Mutating a minibinder against sarcosine oxidase subunit gamma

The target was sarcosine oxidase subunit gamma from Ectothiorhodospiraceae.

Target sequence: MPAADHFRYQSALACLELANRAKEQVRSVGESEGEAERVPDPEVILGERPPRGLLILRGDAGDAEFKKAVHAVLKIEPVVEPLTSQSEGDKQLLWLGPDEWLIAAPEGNLEEIQQALREKLTDLPAALCDISHARTVIGVAGPKALDVIAKGCPLDLHPREFPTGACAQSRLARCNILIHRIDDEPTFEIHVARSFALYAWQWLEDGAREFDMQVVSVS

Starting binder sequence: MESYLELFAKQVAEVLKERLTREELIEFIEALIEENKKRGSKWREAAIDYLEGYLGLSKEERRRR

Here is the predicted structure of the unmutated complex.
Amino acid sequence: MPAADHFRYQSALACLELANRAKEQVRSVGESEGEAERVPDPEVILGERPPRGLLILRGDAGDAEFKKAVHAVLKIEPVVEPLTSQSEGDKQLLWLGPDEWLIAAPEGNLEEIQQALREKLTDLPAALCDISHARTVIGVAGPKALDVIAKGCPLDLHPREFPTGACAQSRLARCNILIHRIDDEPTFEIHVARSFALYAWQWLEDGAREFDMQVVSVS
Amino acid sequence: MESYLELFAKQVAEVLKERLTREELIEFIEALIEENKKRGSKWREAAIDYLEGYLGLSKEERRRR
């Protein structure tokens, strides 16, 4: 088989060689004579997860047939509370607006989800769009994660205003983002268009340089 | 799904297993625990716990020293 099949799975951040960086930064921690005295103390962790299945869903949350269709496939009612998300197993449904949601799932499951939704939504005013290859998701975690993100994002990310499960469209410096709070560590996941992934990563890395920053890569 | 902190700890554990003996790993973890007592944070405590787990060490194993 030609190498083209590997191309569709290659991250927009591949040129940064994050897996190599992750190994090198850890090797540096472990190489000093005082290794037992050196505390692995990341204040910010930046990372990229493997590609997920990402599907935009548009429809009418007030339509009983639409709600029934979404629940039948996802086992999640369409989220109507602004800036919230719901999870069922390894599937997530993020509110993007009154008639728009993002479905996130393991990449291998997305085709089945999309086909099932397409079938049940055939005669309804609804739309589905697979954006898996158009987005990059960057993780920002740790006690200084808010400090880094706040340098370029106008949202109030304090947990009182942006609790676990919250998601919002906003900006990070010059690019549009979707930011999602995953947990209270805290962990944020920032979705950006593939074409802005390197800009967003560089911006976040630059903002994190004043802290003990570490990278991770799932490879 | 593993957290980003879990992934960090896993990466550290993989490198350290290649470079240190089991006795040295135990000493490394003990030093981290001692340092965390001085500055105490739940984030660091969680990282140490994950690292200890990926290294295959436990309180019981340390007691056998």

All structures and binding outcomes described here are computed predictions, with no affinity measurements behind them.

The first variant, S3Y+R19N+A31N, underperformed the starting design in silico. In the binder's first helix, R19 had hydrogen-bonded to the backbone of target R27 and rested against target E31, whereas the shorter asparagine only grazed R27. The loop tyrosine met target P50, and the second-helix N31 added little. The binder's N-terminal end also lost hydrogen bonds to target R49, so no single mutation could be blamed. The start remained the best design so far.

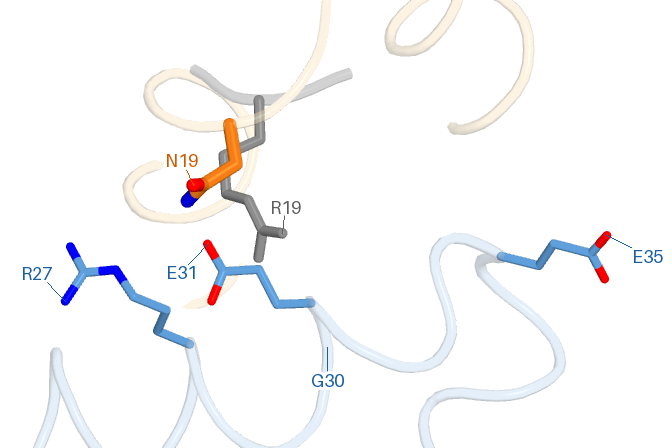
Binder mutation R19N, with the old side chain in gray, the new in orange, and target R27, G30, E31 and E35 in blue. Dashes in these pictures mark polar contacts in a single prediction; the discussion ignores those that don't recur across predictions.

Y4W+V12F+E35Y was predicted to diminish binding greatly and was dropped. Binder Y4, in the first helix, had hydrogen-bonded to target R49 and E189. Tryptophan occupied much the same site but, lacking the hydroxyl, made neither bond. Binder F12 reached target A36 and Y35 met target E37 and R38, yet binder E2, R19 and W43 all lost hydrogen bonds. The added bulk may have unsettled the fit.

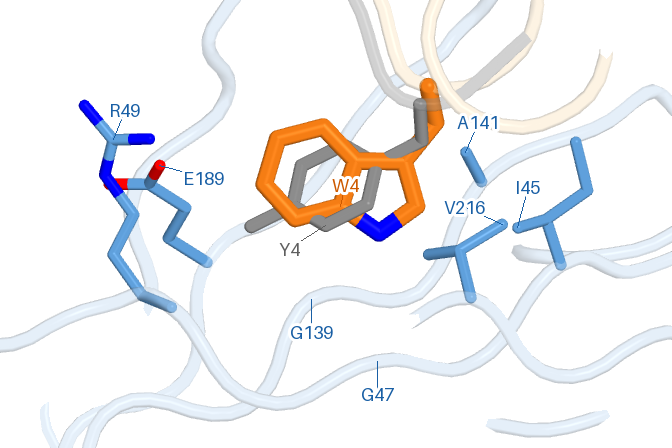
Y4W among target I45, G47, R49, G139, A141, E189 and V216.

For E35Y alone, the predicted effect was negative, and the start was retained. This second-helix glutamate had no stable partner. Tyrosine lay against target E37, but the binder shifted, separating its F8 from target P40 and I45 and breaking its R19 hydrogen bond. The new contacts apparently did not repay those losses.

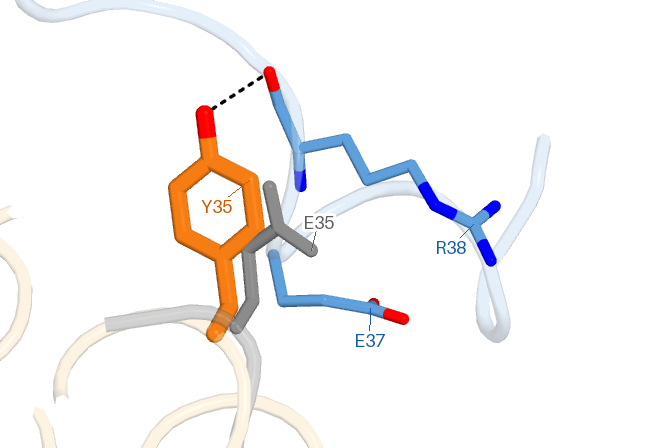
E35Y beside target E37 and R38, with the old binder overlaid on the new pose.

F8V+E35Y+R44Q was expected to be a far weaker binder and was discarded. It could not be placed reliably on the target, leaving only the old contacts to interpret. Binder F8 had covered a largely hydrophobic patch of target P40, P42, I45, Q214 and V216, while R44, in the third helix, had formed a salt bridge with target D41. Removing both the ring and the charge plausibly compounded the cost of E35Y.

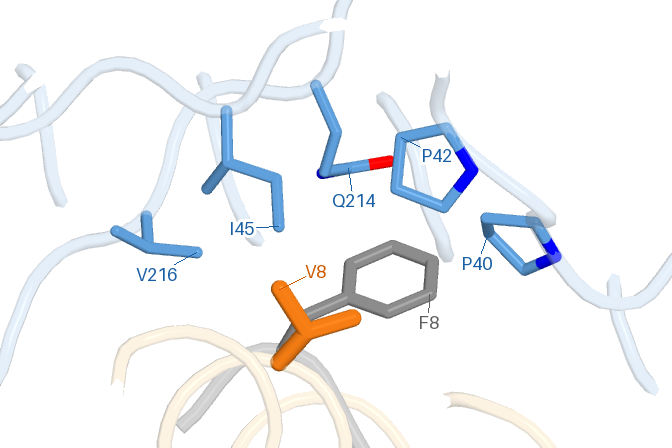
F8V with target P40, P42, I45, Q214 and V216.

L16I left predicted binding about the same and was not adopted. Neither isomer held a lasting target contact from this first-helix position. The binder shifted, losing some F8 packing and the R19 hydrogen bond, while its A31 and L32 met target E37, perhaps in compensation.

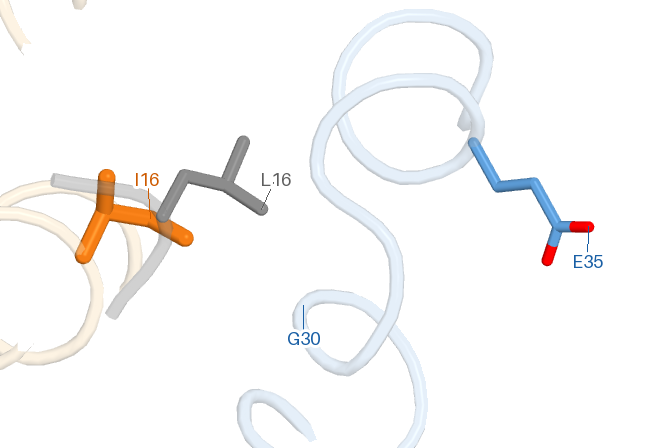
L16I near target G30 and E35.

The predicted effect of L7V was neutral, so leucine stayed. Both side chains reached from the first helix to target V216 and V218, and binder Y4 now touched V218 too. A smaller hydrophobic residue seemed sufficient for this nonpolar surface.

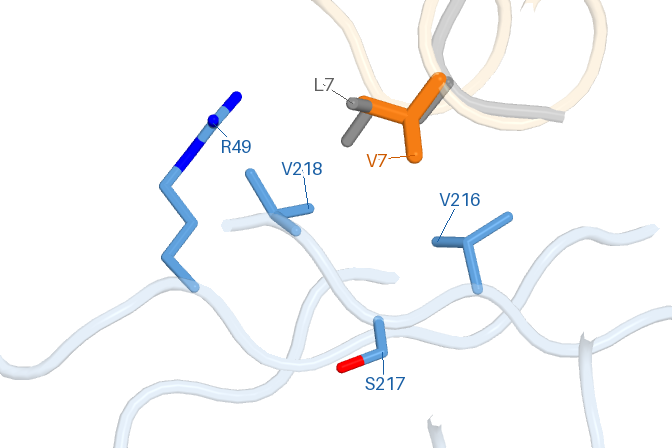
L7V alongside target R49, V216, S217 and V218.

R19S performed on a par with the start in silico and was not kept. Serine gave up arginine's contacts with target R27 and E31, but the binder repositioned and its E18 formed a salt bridge with target R27. That alternative pairing may have offset the loss.

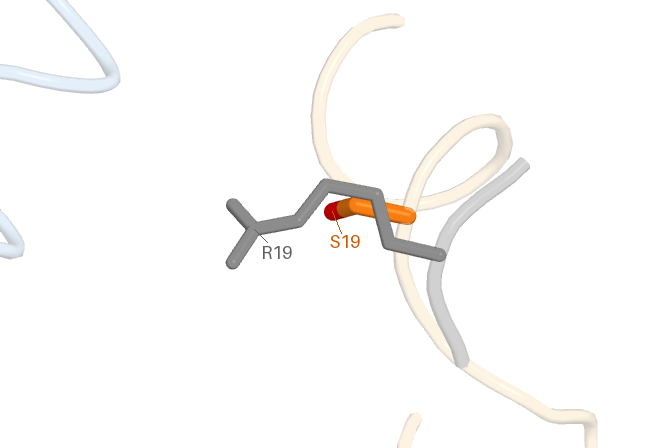
R19S, with the old binder overlaid on the new pose and no target residue near enough to draw.

S3Y+Q11I+W43V had a strongly negative predicted effect and was rejected. No dependable bound arrangement emerged. Binder W43, in the third helix, had hydrogen-bonded to the backbone of target P42 and spread across I45, A141, G142, P143 and E185. Binder Q11, in the first, had bonded to the target backbone at V215 and S217. Valine and isoleucine side chains cannot make such bonds, and valine covers much less surface, although the individual costs were not separated.

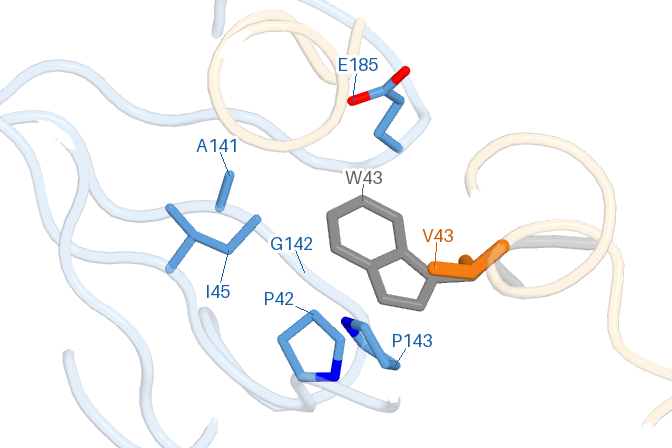
W43V with target P42, I45, A141, G142, P143 and E185, the variant overlaid on the earlier design's pose.

E2L+Q11S+V12A underperformed severely in silico, leaving the start in place. This complex could not be modelled with confidence either. Serine was probably too short to reproduce binder Q11's hydrogen bonds, and alanine offered less than V12 had to target V26. Binder E2 had bonded to target R49 through its backbone, so the role of that side chain was unclear.

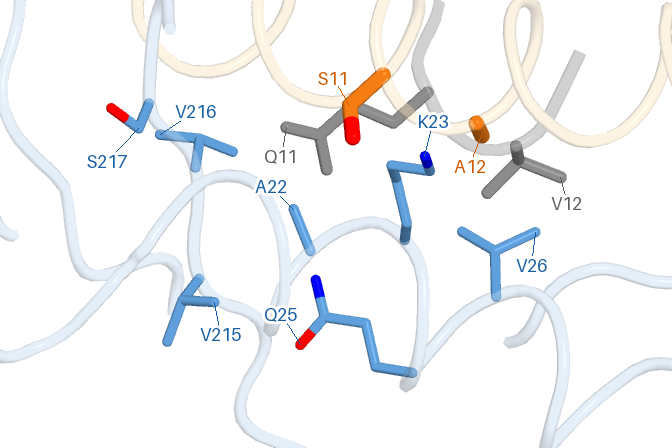
Q11S+V12A with target A22, K23, Q25, V26, V215, V216 and S217.

R44F was predicted to boost binding, and this variant became the best design so far. Phenylalanine gave up the salt bridge with target D41 but still lay against that residue, and extended over V39 and P40. Binder F8, L16 and F28 also gained contact with target V26, V29 and G30, respectively. The target loop at V39 and P40 apparently rewarded nonpolar coverage more than charge pairing, which often yields little where water competes.

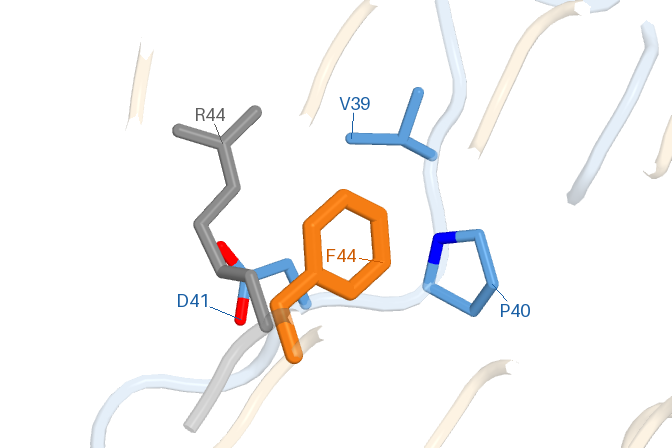
R44F against target V39, P40 and D41.

Added to the R44F design, Q11Y+R19F+F28H was expected to give a much weaker binder and was set aside. Binder R19 had by now been bonding to the backbone of target R27 and V29 and pairing with E31, and phenylalanine replaced none of this. In the second helix, F28 had touched target V29, G30 and P40, whereas histidine met E37 instead. Binder Y11 kept the bond to target S217 and reached target A19, A22 and K23, so the damage seemed to lie around the loop carrying V29.

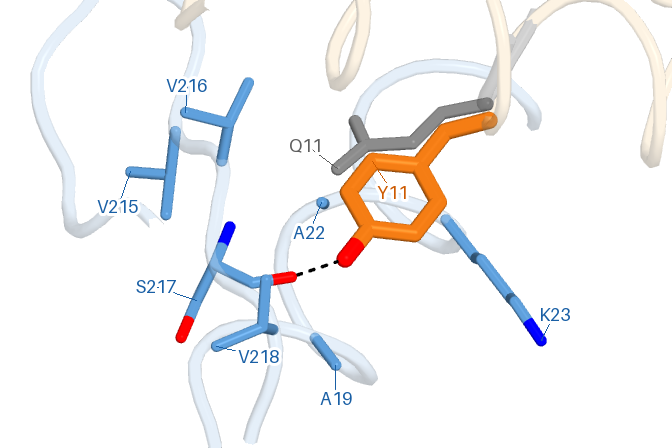
Q11Y among target A19, A22, K23, V215, V216, S217 and V218.

E2D+L5V+L51M was predicted to diminish binding sharply and was not carried forward. Binder D2 lost the backbone hydrogen bond to target R49, and the shorter V5 in the first helix no longer reached target I45. In the third helix, methionine lost leucine's faint contact with target P40. Binder Y4 also stopped hydrogen-bonding to R49. Together, these conservative substitutions appeared to loosen the N-terminal anchor.

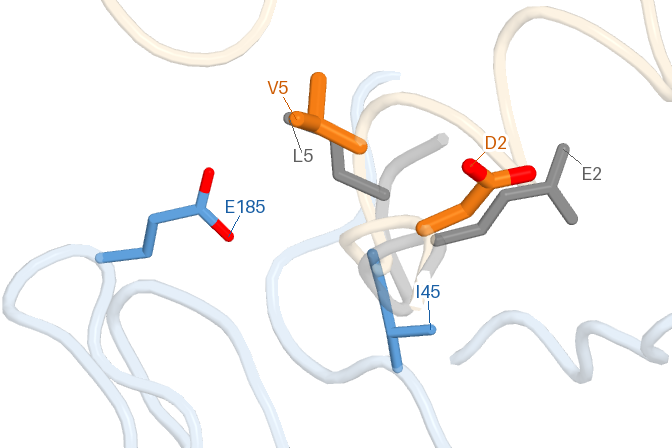
E2D+L5V with target I45 and E185.

L7M+Q11Y+A46K outperformed the R44F design in silico and became the best design so far. Binder M7 retained leucine's contact with target V216 and added R49 and S217. Binder Y11 traded glutamine's bond to target V215 for packing on A22 and K23, preserving the bond to S217. In the third helix, where alanine had no steady partner, K46 formed a salt bridge with target E185. These gains seemingly outweighed a lost hydrogen bond between binder Y4 and target R49. The credit belonged to the set, especially as Q11Y had also appeared in a rejected variant.

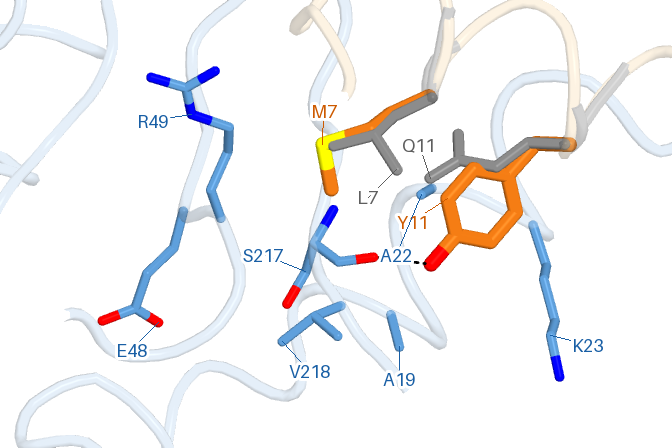
L7M+Q11Y with target A19, A22, K23, E48, R49, S217 and V218.

On that new background, L5F had a negative predicted effect and was dropped. Phenylalanine preserved leucine's contact with target I45 and added E185. Elsewhere, binder E35 came close to target E37. Repulsion between those like charges may have contributed, but the local contacts did not explain the decline.

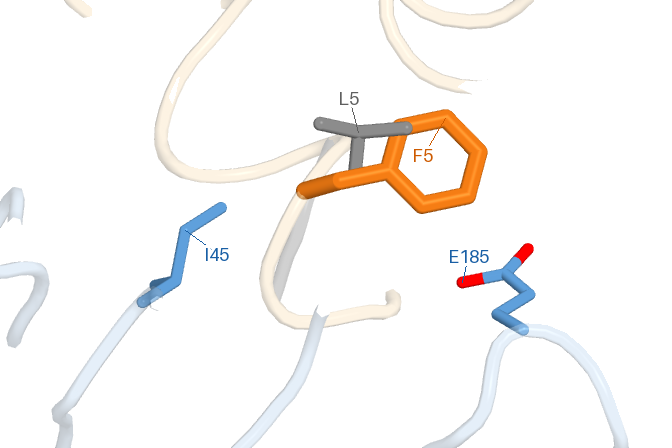
L5F beside target I45 and E185.

F8Y+R19K+A47M was expected to bind about as well as the best design so far and was not adopted. Binder Y8 covered nearly the same patch as phenylalanine, and K19 reproduced arginine's hydrogen bonds and salt bridge. In the third helix, M47 reached target P40 and P42 where alanine had not, while binder F44 lost target V39. Keeping an aromatic ring and a long cationic side chain probably preserved the essentials.

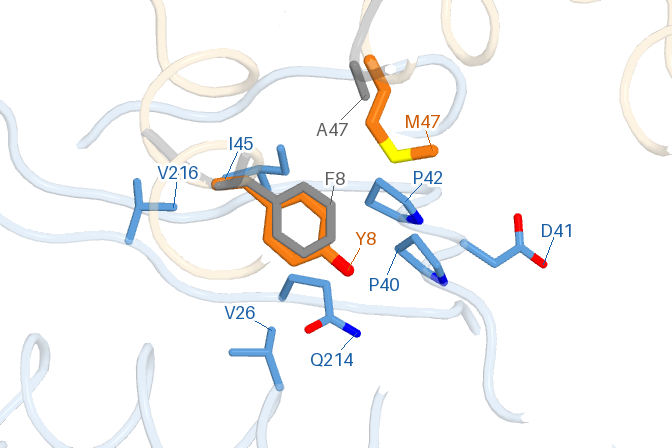
F8Y+A47M with target V26, P40, D41, P42, I45, Q214 and V216.

R19N alone underperformed by a wide margin in silico, so arginine stayed. Asparagine touched target G30 but lost the backbone bonds to R27 and V29 and the salt bridge with E31. R19S had been tolerated in the starting design, where arginine was less engaged and the binder found another pairing. The need for length and positive charge here thus seemed to depend on the surrounding interface.

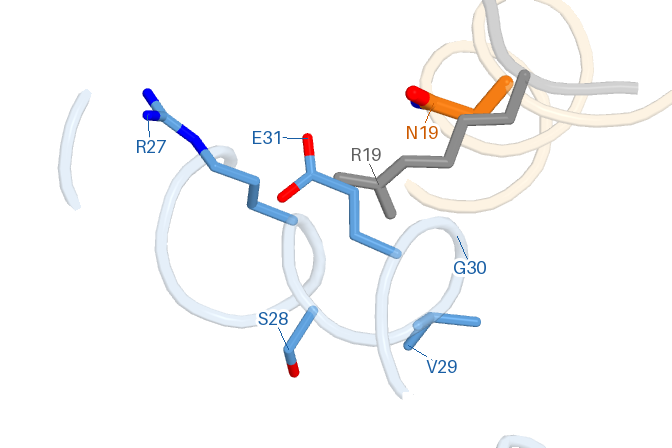
R19N near target R27, S28, V29, G30 and E31.

For L5F+F8Q+R19A, the predicted effect was strongly negative, and the variant was discarded. It yielded no trustworthy placement on the target. Polar glutamine replaced the ring that had covered target V39, P40, P42 and I45, and alanine could not supply arginine's bonds. Both plausibly added to the penalty seen for L5F alone.

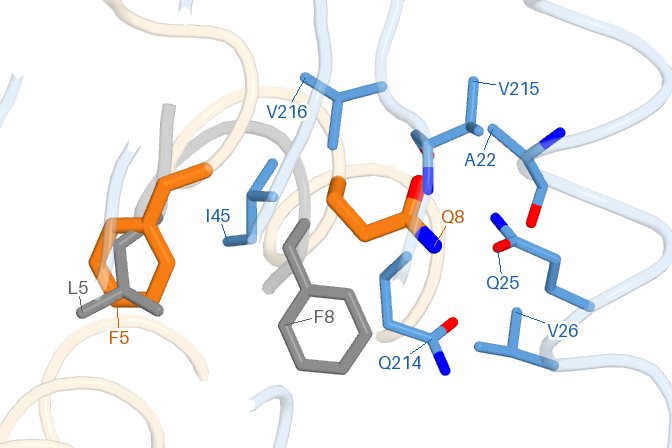
L5F+F8Q with target A22, Q25, V26, I45, Q214, V215 and V216, the variant overlaid on the earlier design's pose.

The best design overall carried L7M+Q11Y+R44F+A46K. It was expected to be a stronger binder than the start, and its interface was modelled with confidence.

Final binder sequence: MESYLEMFAKYVAEVLKERLTREELIEFIEALIEENKKRGSKWFEKAIDYLEGYLGLSKEERRRR

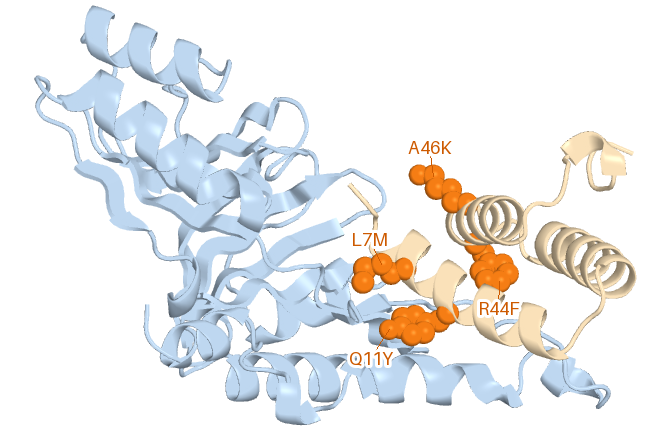
The final complex, with the target in pale blue, the binder in pale orange, and side chains that differ from the start as orange spheres.

The predictions favor a binder that covers the target's V39, P40, P42 and I45 with aromatic side chains: phenylalanine or possibly tyrosine at binder position 8, tryptophan at 43, which also bonds to the P42 backbone, and phenylalanine at 44, the only improvement isolated by a single mutation. Along the first helix, they favor Y4 hydrogen-bonding to target E189, L5 against target I45, and a long positive residue at 19 to engage target R27, V29 and E31. Binder M7 and Y11 near target V216 and S217, with K46 opposite target E185, are favored as a group.

The predictions argue against phenylalanine at binder position 5, tyrosine at 35, and asparagine at 19 once the salt bridge has formed. Less certainly, since the mutations came in combinations, they also discourage tryptophan at 4, valine at 5, isoleucine or serine at 11, and removing the aromatic rings at 8 or 43.